Mutating a minibinder against a phage tail terminator

The target is the tail terminator from unclassified Caudoviricetes, possibly just one domain of it.

Target sequence: MSYTPAAARDHIRSTFWQTWKDPQRGWAGIVDGDGQPISLAEQPDLEWEADEPEDEMPDITKPLVYFYVRHYGSTPSSVGGESRKLVTRRGFVLVRVYAPAEGGLKIADALSYVVKTAFERKRGVGAGHGIIFRAWRPVETGPQKNGTFLTVSTVDFEYDEITGV

Starting binder: MEELFQRLIDDFANGQRRSAHVFHIIIKDKVDADNKEFKRKHKQLKKALNEDAEPDVILRLMYELLDIYKRENS

Structure prediction before any mutation:
């Protein structure tokens, strides 16, 4: 299946959303390092492609998740004449998870793990056909100046686009 | 923290382009929001990343931001 970048982004977001809303795999089903349920009082906020605040990070009272899809520059995977060309598109999913000081790193890590569940080396769950996802790579940053905790996750991806109609 | 930032720089220099985006996000939260020099350079890095600037431009900005971080945490 061939994708345009816009269609691939929509499929990637839908893949994450389907995992996120699943009561066992998503935000409602997170566990700590011992496998014990973490019960969140409220559904975390999920923001798609939101601009980062330029000033201070606002205080939060519940977890806040920012989800991004970024494409790298293209490199043609084949050479055709003036007609259709196959281009391999590459990029990454980037997810920032902020958790309030109470529960902090444990919550940030558990919510970041949903990214692993959604994407790591996964095929064929609904919107993901023909997109290859690589290893989940989390980075834990510890407490921020305002007491919140931040974990940043990435997952590389690639797919083929047929261009030149 | 300095070691993490250096690893992200090294990863970028070795072709892992996403590492510069991770660097950009994390380092902002580790420097005083009132530091005008940092804010200016941080915005420059964001622009360079969005425009797919040459790697040497991105590396220079990453090292300049790291230097500011080190000055604030010395």
């Amino acid at each position: 299946m061939s994708y345009t970048p816009a269609a691939a982004r929509d499929h990637i977001r839908s893949t994450f959303w389907q995992t996120w809303k699943d009561p066992q795999r998503g935000w409602a089903g997170i566990v700590d390092g011992d496998g014990q349920p973490i019960s969140l009082a409220e559904q975390p906020d999920l923001e798609w492609e939101a601009d980062e605040p330029e000033d201070e990070m606002p205080d939060i009272t519940k977890p806040l998740v920012y989800f991004y899809v970024r494409h790298y520059g293209s490199t043609p995977s084949s050479v055709g004449g003036e007609s259709r060309k196959l281009v391999t598109r590459r990029g990454f999913v980037l997810v920032r998870v902020y958790a309030p000081a109470e529960g902090g790193l444990k919550i940030a890590d558990a919510l970041s793990y949903v990214v692993k569940t959604a994407f790591e080396r996964k095929r064929g769950v609904g919107a993901g056909h023909g997109i290859i996802f690589r290893a989940w790579r989390p980075v834990e940053t510890g407490p921020q100046k305002n007491g919140t905790f931040l974990t940043v996750s990435t997952v590389d991806f690639e797919y083929d686009e047929i261009t030149g109609v | 923290m300095e070691e993490l930032f250096q690893r992200l720089i090294d990863d970028f220099a070795n072709g892992q382009r996403r590492s510069a985006h991770v660097f950009h996000i994390i380092i902002k939260d580790k420097v005083d929001a009132d530091n005008k020099e940092f804010k200016r350079k941080h915005k420059q890095l964001k622009k360079a990343l969005n425009e797919d600037a040459e790697p040497d431009v991105i590396l220079r900005l990453m090292y300049e931001l790291l230097d500011i971080y080190k000055r604030e945490n010395s």

All structures and changes in binding described here come from computation, not from measurement.

Q: What does D29->Q do in the binder's second helix?

A: The modelled interaction stays about the same. D29 lies against target Q144, and the neutral, longer glutamine keeps that contact while also reaching target M57, to no clear benefit. The starting binder remains the running best.

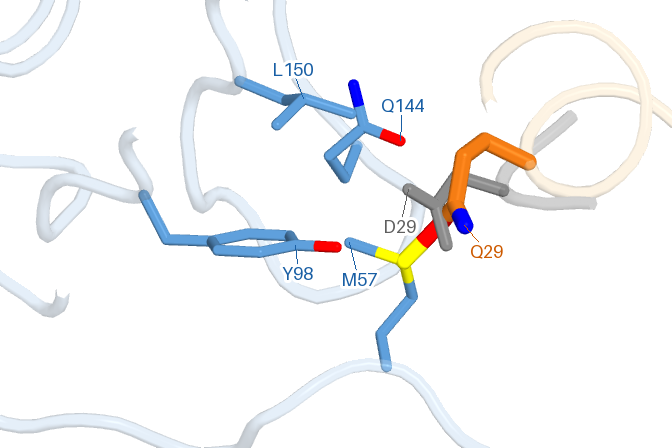
D29->Q near target M57, Q144 and L150, with the old side chain gray, the new one orange and target residues blue. These views use one predicted model apiece and draw its polar contacts as dashes; some don't hold up in repeat predictions, and the text doesn't count them.

Q: What about K28->Y, one position earlier?

A: The modelled interaction gets stronger, and this mutant becomes the running best. K28 forms a salt bridge with target E52 and a hydrogen bond to the target's P53 backbone, whereas tyrosine only grazes target E54 and D55. Binder K39 also loses its salt bridge to target D55. The gain may come from binder D29, which now bonds to the backbone of target K145.

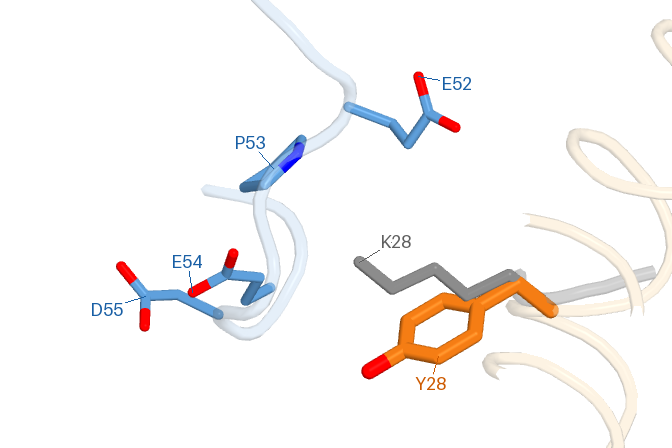
K28->Y beside target E52, P53, E54 and D55.

Q: How does H21->K + I25->E fare?

A: The modelled interaction becomes much weaker, with no reliable placement of the binder. H21 rests on target F92, and I25 on target L94 and R96. Putting charges against this largely nonpolar strand surface is probably costly, though the blame cannot be divided between the two mutations.

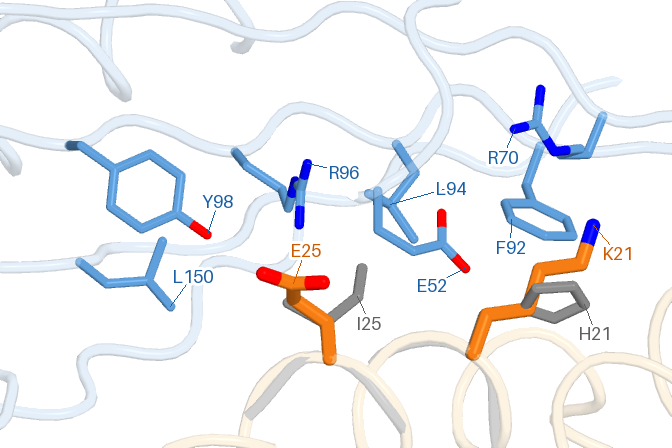
H21->K + I25->E laid onto the earlier pose, near target F92, L94 and R96.

Q: What follows from R18->E + H24->R, both in the second helix?

A: This pair strengthens the modelled interaction and joins the running best. R18 pairs with target D156 but sits near the like-charged target R137. Glutamate reverses that arrangement, bridging to R137 while lying near D156, and adds a hydrogen bond to target Y72. H24 has no lasting contact, but arginine reaches target E52 and D55, and binder Y28 now hydrogen-bonds to target E56. Either mutation, or both, could supply the gain.

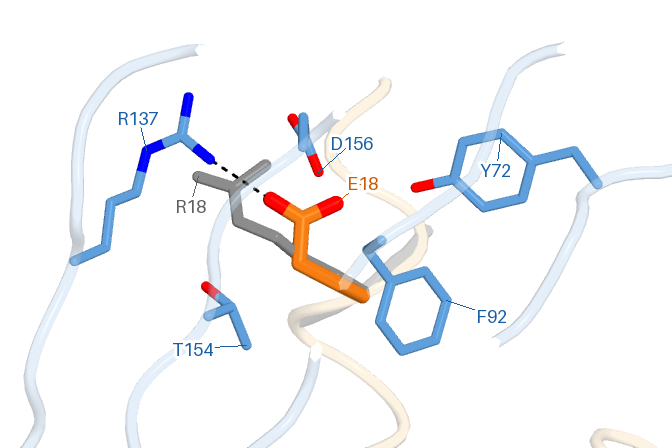
R18->E among target Y72, F92, R137, T154 and D156.

Q: Does R17->P make a difference?

A: The modelled interaction hardly changes, so R17 stays. Both residues lie against target Y72, which suggests that this contact does not need a positive charge.

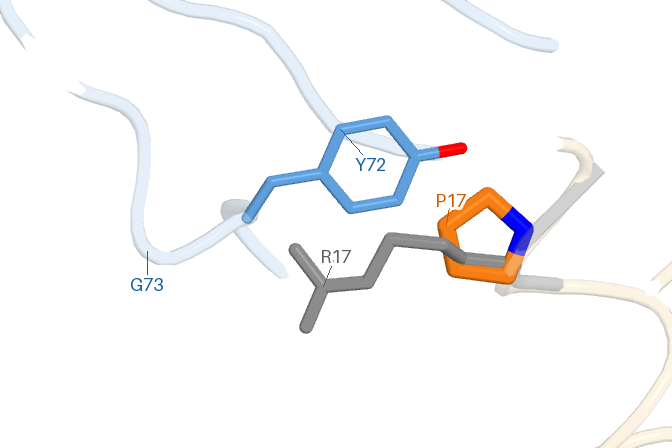
R17->P beside target Y72 and G73.

Q: What happens with D29->S + D52->T?

A: The modelled interaction gets weaker, and neither mutation is kept. Serine still bonds to target K145, backbone to backbone, but trades contact with target M57 for Q144. In a binder loop, threonine gives up D52's salt bridge to target R70. Binder R24 and Y28 also lose their bonds to target D55 and E56, so several losses may contribute.

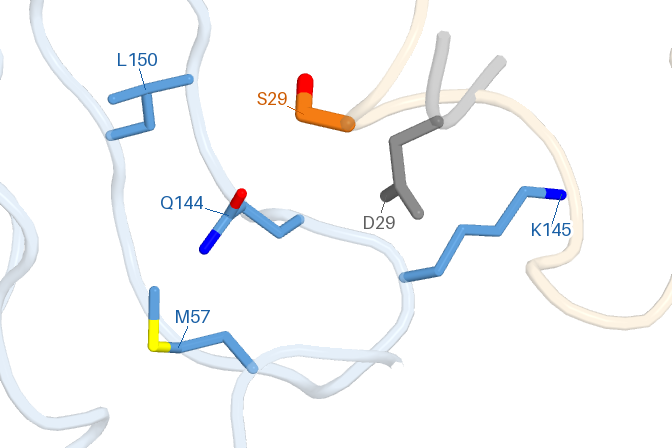
D29->S near target M57, Q144, K145 and L150.

Q: And A33->I, in the loop after the second helix?

A: A weaker modelled interaction results, so alanine stays. A33 only brushes target K145, and isoleucine adds just a glancing contact with target D55. The bulkier side chain may disturb the fit to the target's acidic loop, since the binder's R24 bridge to D55 and Y28 bond to E56 both disappear.

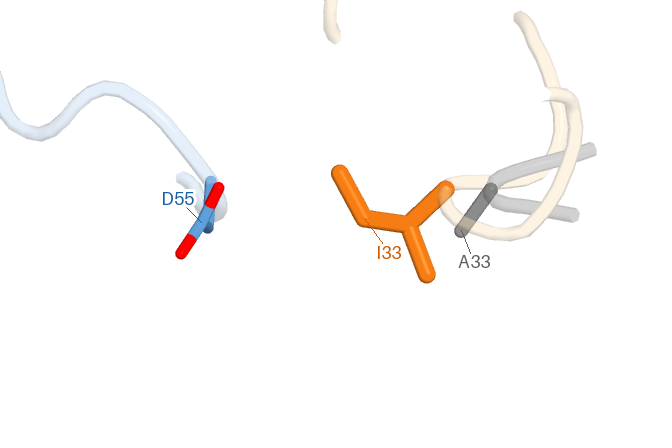
A33->I beside target D55.

Q: What is the effect of K39->H in the third helix?

A: There is no appreciable change in the modelled interaction, and K39 is retained. Lysine by now scarcely reaches target E56, so little seems to be lost when histidine makes no lasting contact.

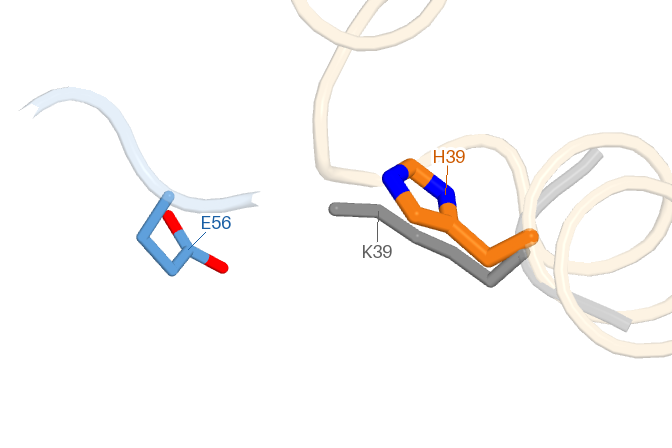
K39->H near target E56.

Q: How does the binder respond to L4->A + I25->F?

A: The modelled interaction weakens sharply. In the first helix, alanine loses L4's contact with target V139. Phenylalanine keeps I25's target partners, L94 and R96, and adds Y68, but binder R24 and Y28 lose their bonds to target D55 and E56. The ring may shift the helix, although the shortened residue 4 could matter as much.

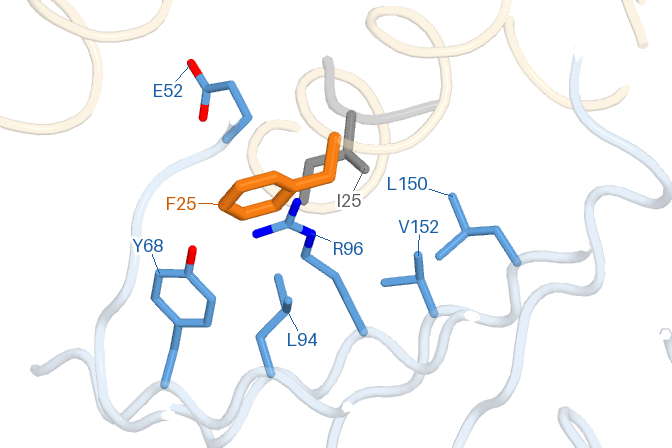
I25->F among target E52, Y68, L94, R96, L150 and V152.

Q: What does Q16->W do, just before the second helix?

A: It leaves the modelled interaction about level and is not carried forward. Q16's hydrogen bond to target R137 gives way to tryptophan lying against target R137 and D156, while binder D11 picks up a salt bridge to R137. These exchanges appear to cancel.

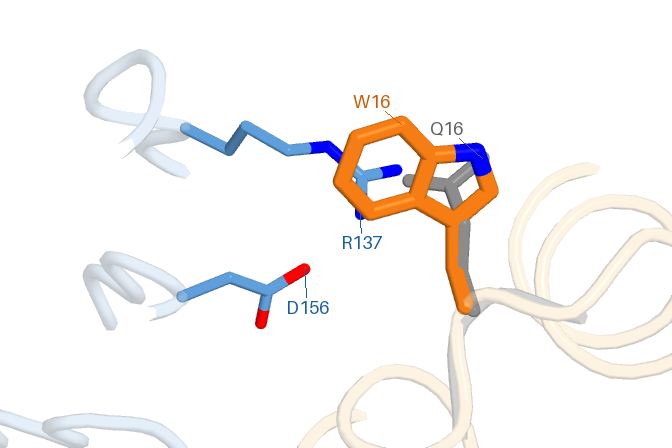
Q16->W beside target R137 and D156.

Q: What does D29->Q do now that its neighbours have changed?

A: Again the modelled interaction holds steady, and D29 stays. Aspartate touches target M57 and bonds to the target's K145 backbone. Glutamine instead touches target Q144 and bonds to the target's D55 backbone, apparently an even trade.

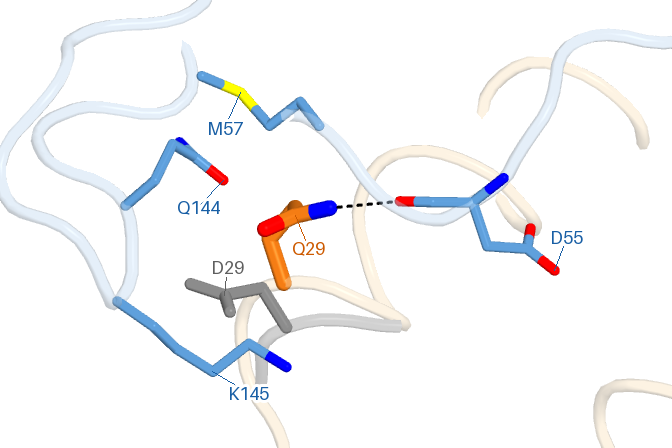
D29->Q among target D55, M57, Q144 and K145.

Q: What comes of E18->L?

A: The modelled interaction gets far weaker. Leucine still lies against target F92 and T154, but cannot make glutamate's hydrogen bond to target Y72 or its salt bridge to target R137. The original arginine also has polar partners here, so this site seems to need more than nonpolar contact.

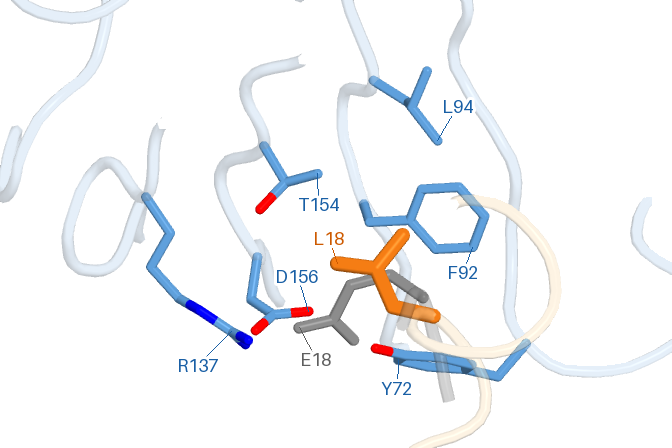
E18->L among target Y72, F92, L94, R137, T154 and D156.

Q: How about I26->R?

A: This greatly weakens the modelled interaction, leaving no dependable pose. I26 sits against target V139 and T141, small side chains that suit a compact nonpolar partner. A long, charged arginine is probably hard to accommodate there.

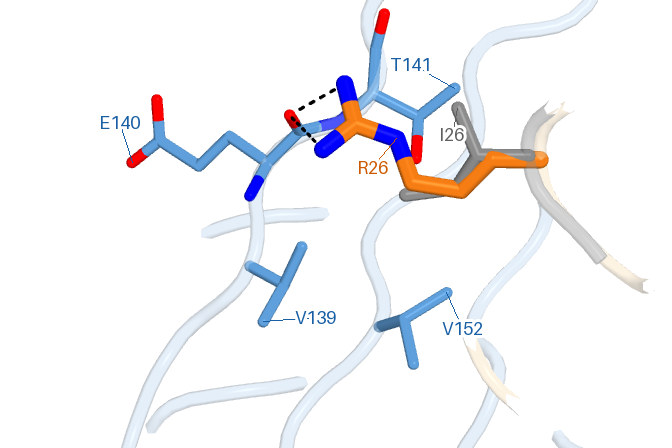
I26->R near target V139, E140, T141 and V152.

Q: What changes with H21->M?

A: The modelled interaction grows stronger, and M21 enters the running best. Histidine touches only target F92, while methionine reaches target P53, Y68, F92 and L94. Its flexible, nonpolar chain likely fills this hydrophobic patch more fully. Binder R24 also gains a hydrogen bond to the target's P53 backbone.

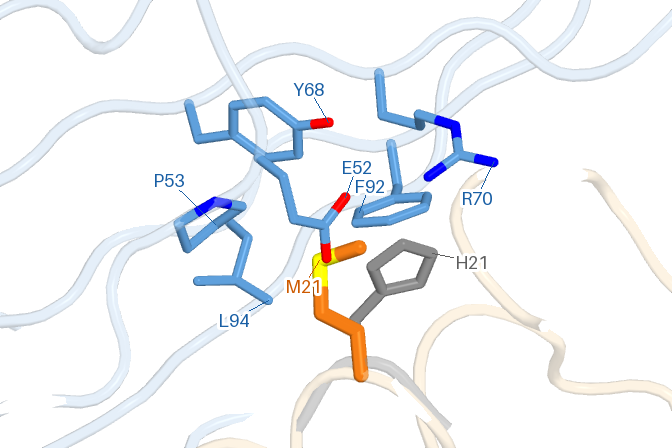
H21->M among target E52, P53, Y68, R70, F92 and L94.

Q: What is the result of M21->N + K30->V?

A: The modelled interaction is much weaker, and the binder has no convincing pose. Asparagine is short and polar, a poor substitute for methionine on the hydrophobic patch. K30 only skims target P143, Q144 and K145, so position 21 is the likelier cause, but valine is not tested alone.

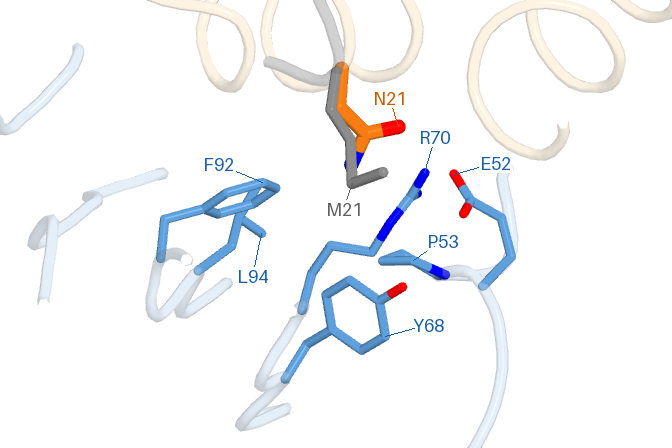
M21->N laid onto the earlier pose, near target P53, Y68, F92 and L94.

Q: Where does R24->Y lead?

A: It leads to a far weaker modelled interaction and an uncertain placement. R24 bridges to target E52 and D55 and bonds to the target's P53 backbone. Tyrosine cannot form those salt bridges. Since the earlier histidine is tolerated without them, the larger ring may also fit poorly.

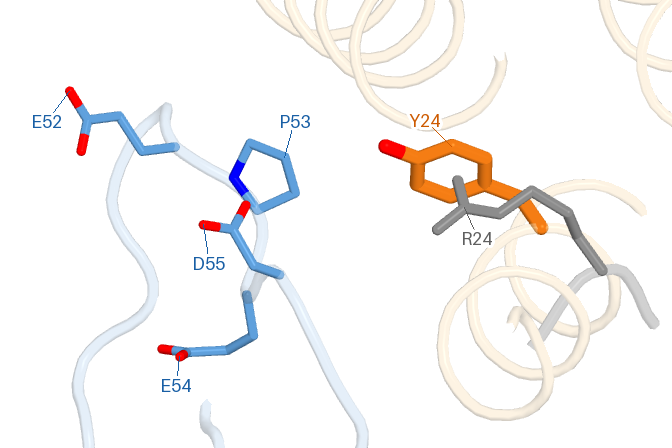
R24->Y beside target E52, P53, E54 and D55.

Q: What does Y28->H do?

A: The modelled interaction drops steeply. Tyrosine lies along target D55 and E56 and hydrogen-bonds to E56. The shorter histidine turns to target E52 and the P53 backbone, much as the original lysine does. Binder R24 loses its bonds to target P53 and D55, and binder M21 loses P53, so tyrosine may help its neighbours engage this loop.

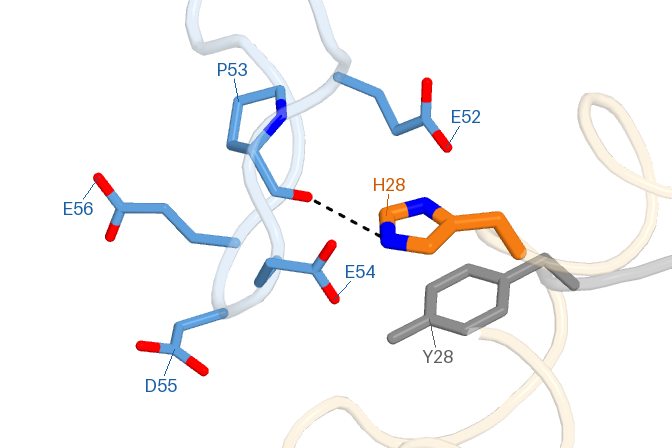
Y28->H beside target E52, P53, E54, D55 and E56.

Q: How does M21->R turn out?

A: A much weaker modelled interaction follows, with no trustworthy pose. Arginine is long and flexible like methionine, but brings a charge to target P53, Y68, F92 and L94. As a lone mutation, it supports the inference that this patch disfavors charge, in line with the lysine mutant.

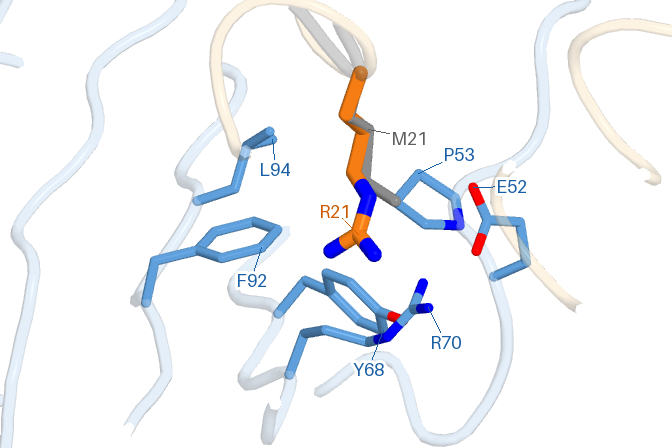
M21->R laid onto the earlier pose, near target P53, Y68, R70, F92 and L94.

The best design overall carries R18->E + H21->M + H24->R + K28->Y. Its modelled interaction is much stronger than the starting binder's, and its interface is predicted with confidence.

Final binder: MEELFQRLIDDFANGQRESAMVFRIIIYDKVDADNKEFKRKHKQLKKALNEDAEPDVILRLMYELLDIYKRENS

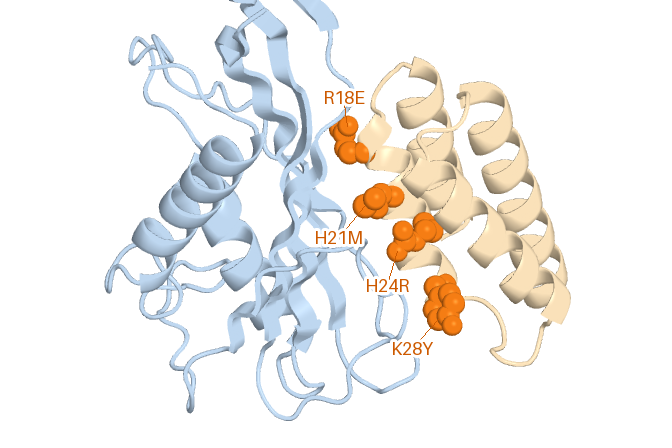
The final complex, with the target pale blue, the binder pale orange and side chains that differ from the start as orange spheres.

The predictions favor a binder whose second helix lays nonpolar side chains on the target's strands. Methionine at 21 covers target P53, Y68, F92 and L94, V22 and I26 meet target V139 and V152, and I25 meets target L94 and R96. Polar contacts flank this core. Glutamate at 18 engages target Y72 and R137, while arginine at 24 and tyrosine at 28 hold the target's acidic loop from E52 to E56. Binder positions 16, 17, 29 and 39 each tolerate at least one alternative.

The predictions argue against arginine at binder positions 21 or 26, leucine at 18, tyrosine at 24, histidine at 28 and extra bulk at 33. Lysine or asparagine at 21, glutamate or phenylalanine at 25, and the loss of L4 or D52 also look risky, though each is seen only alongside another mutation.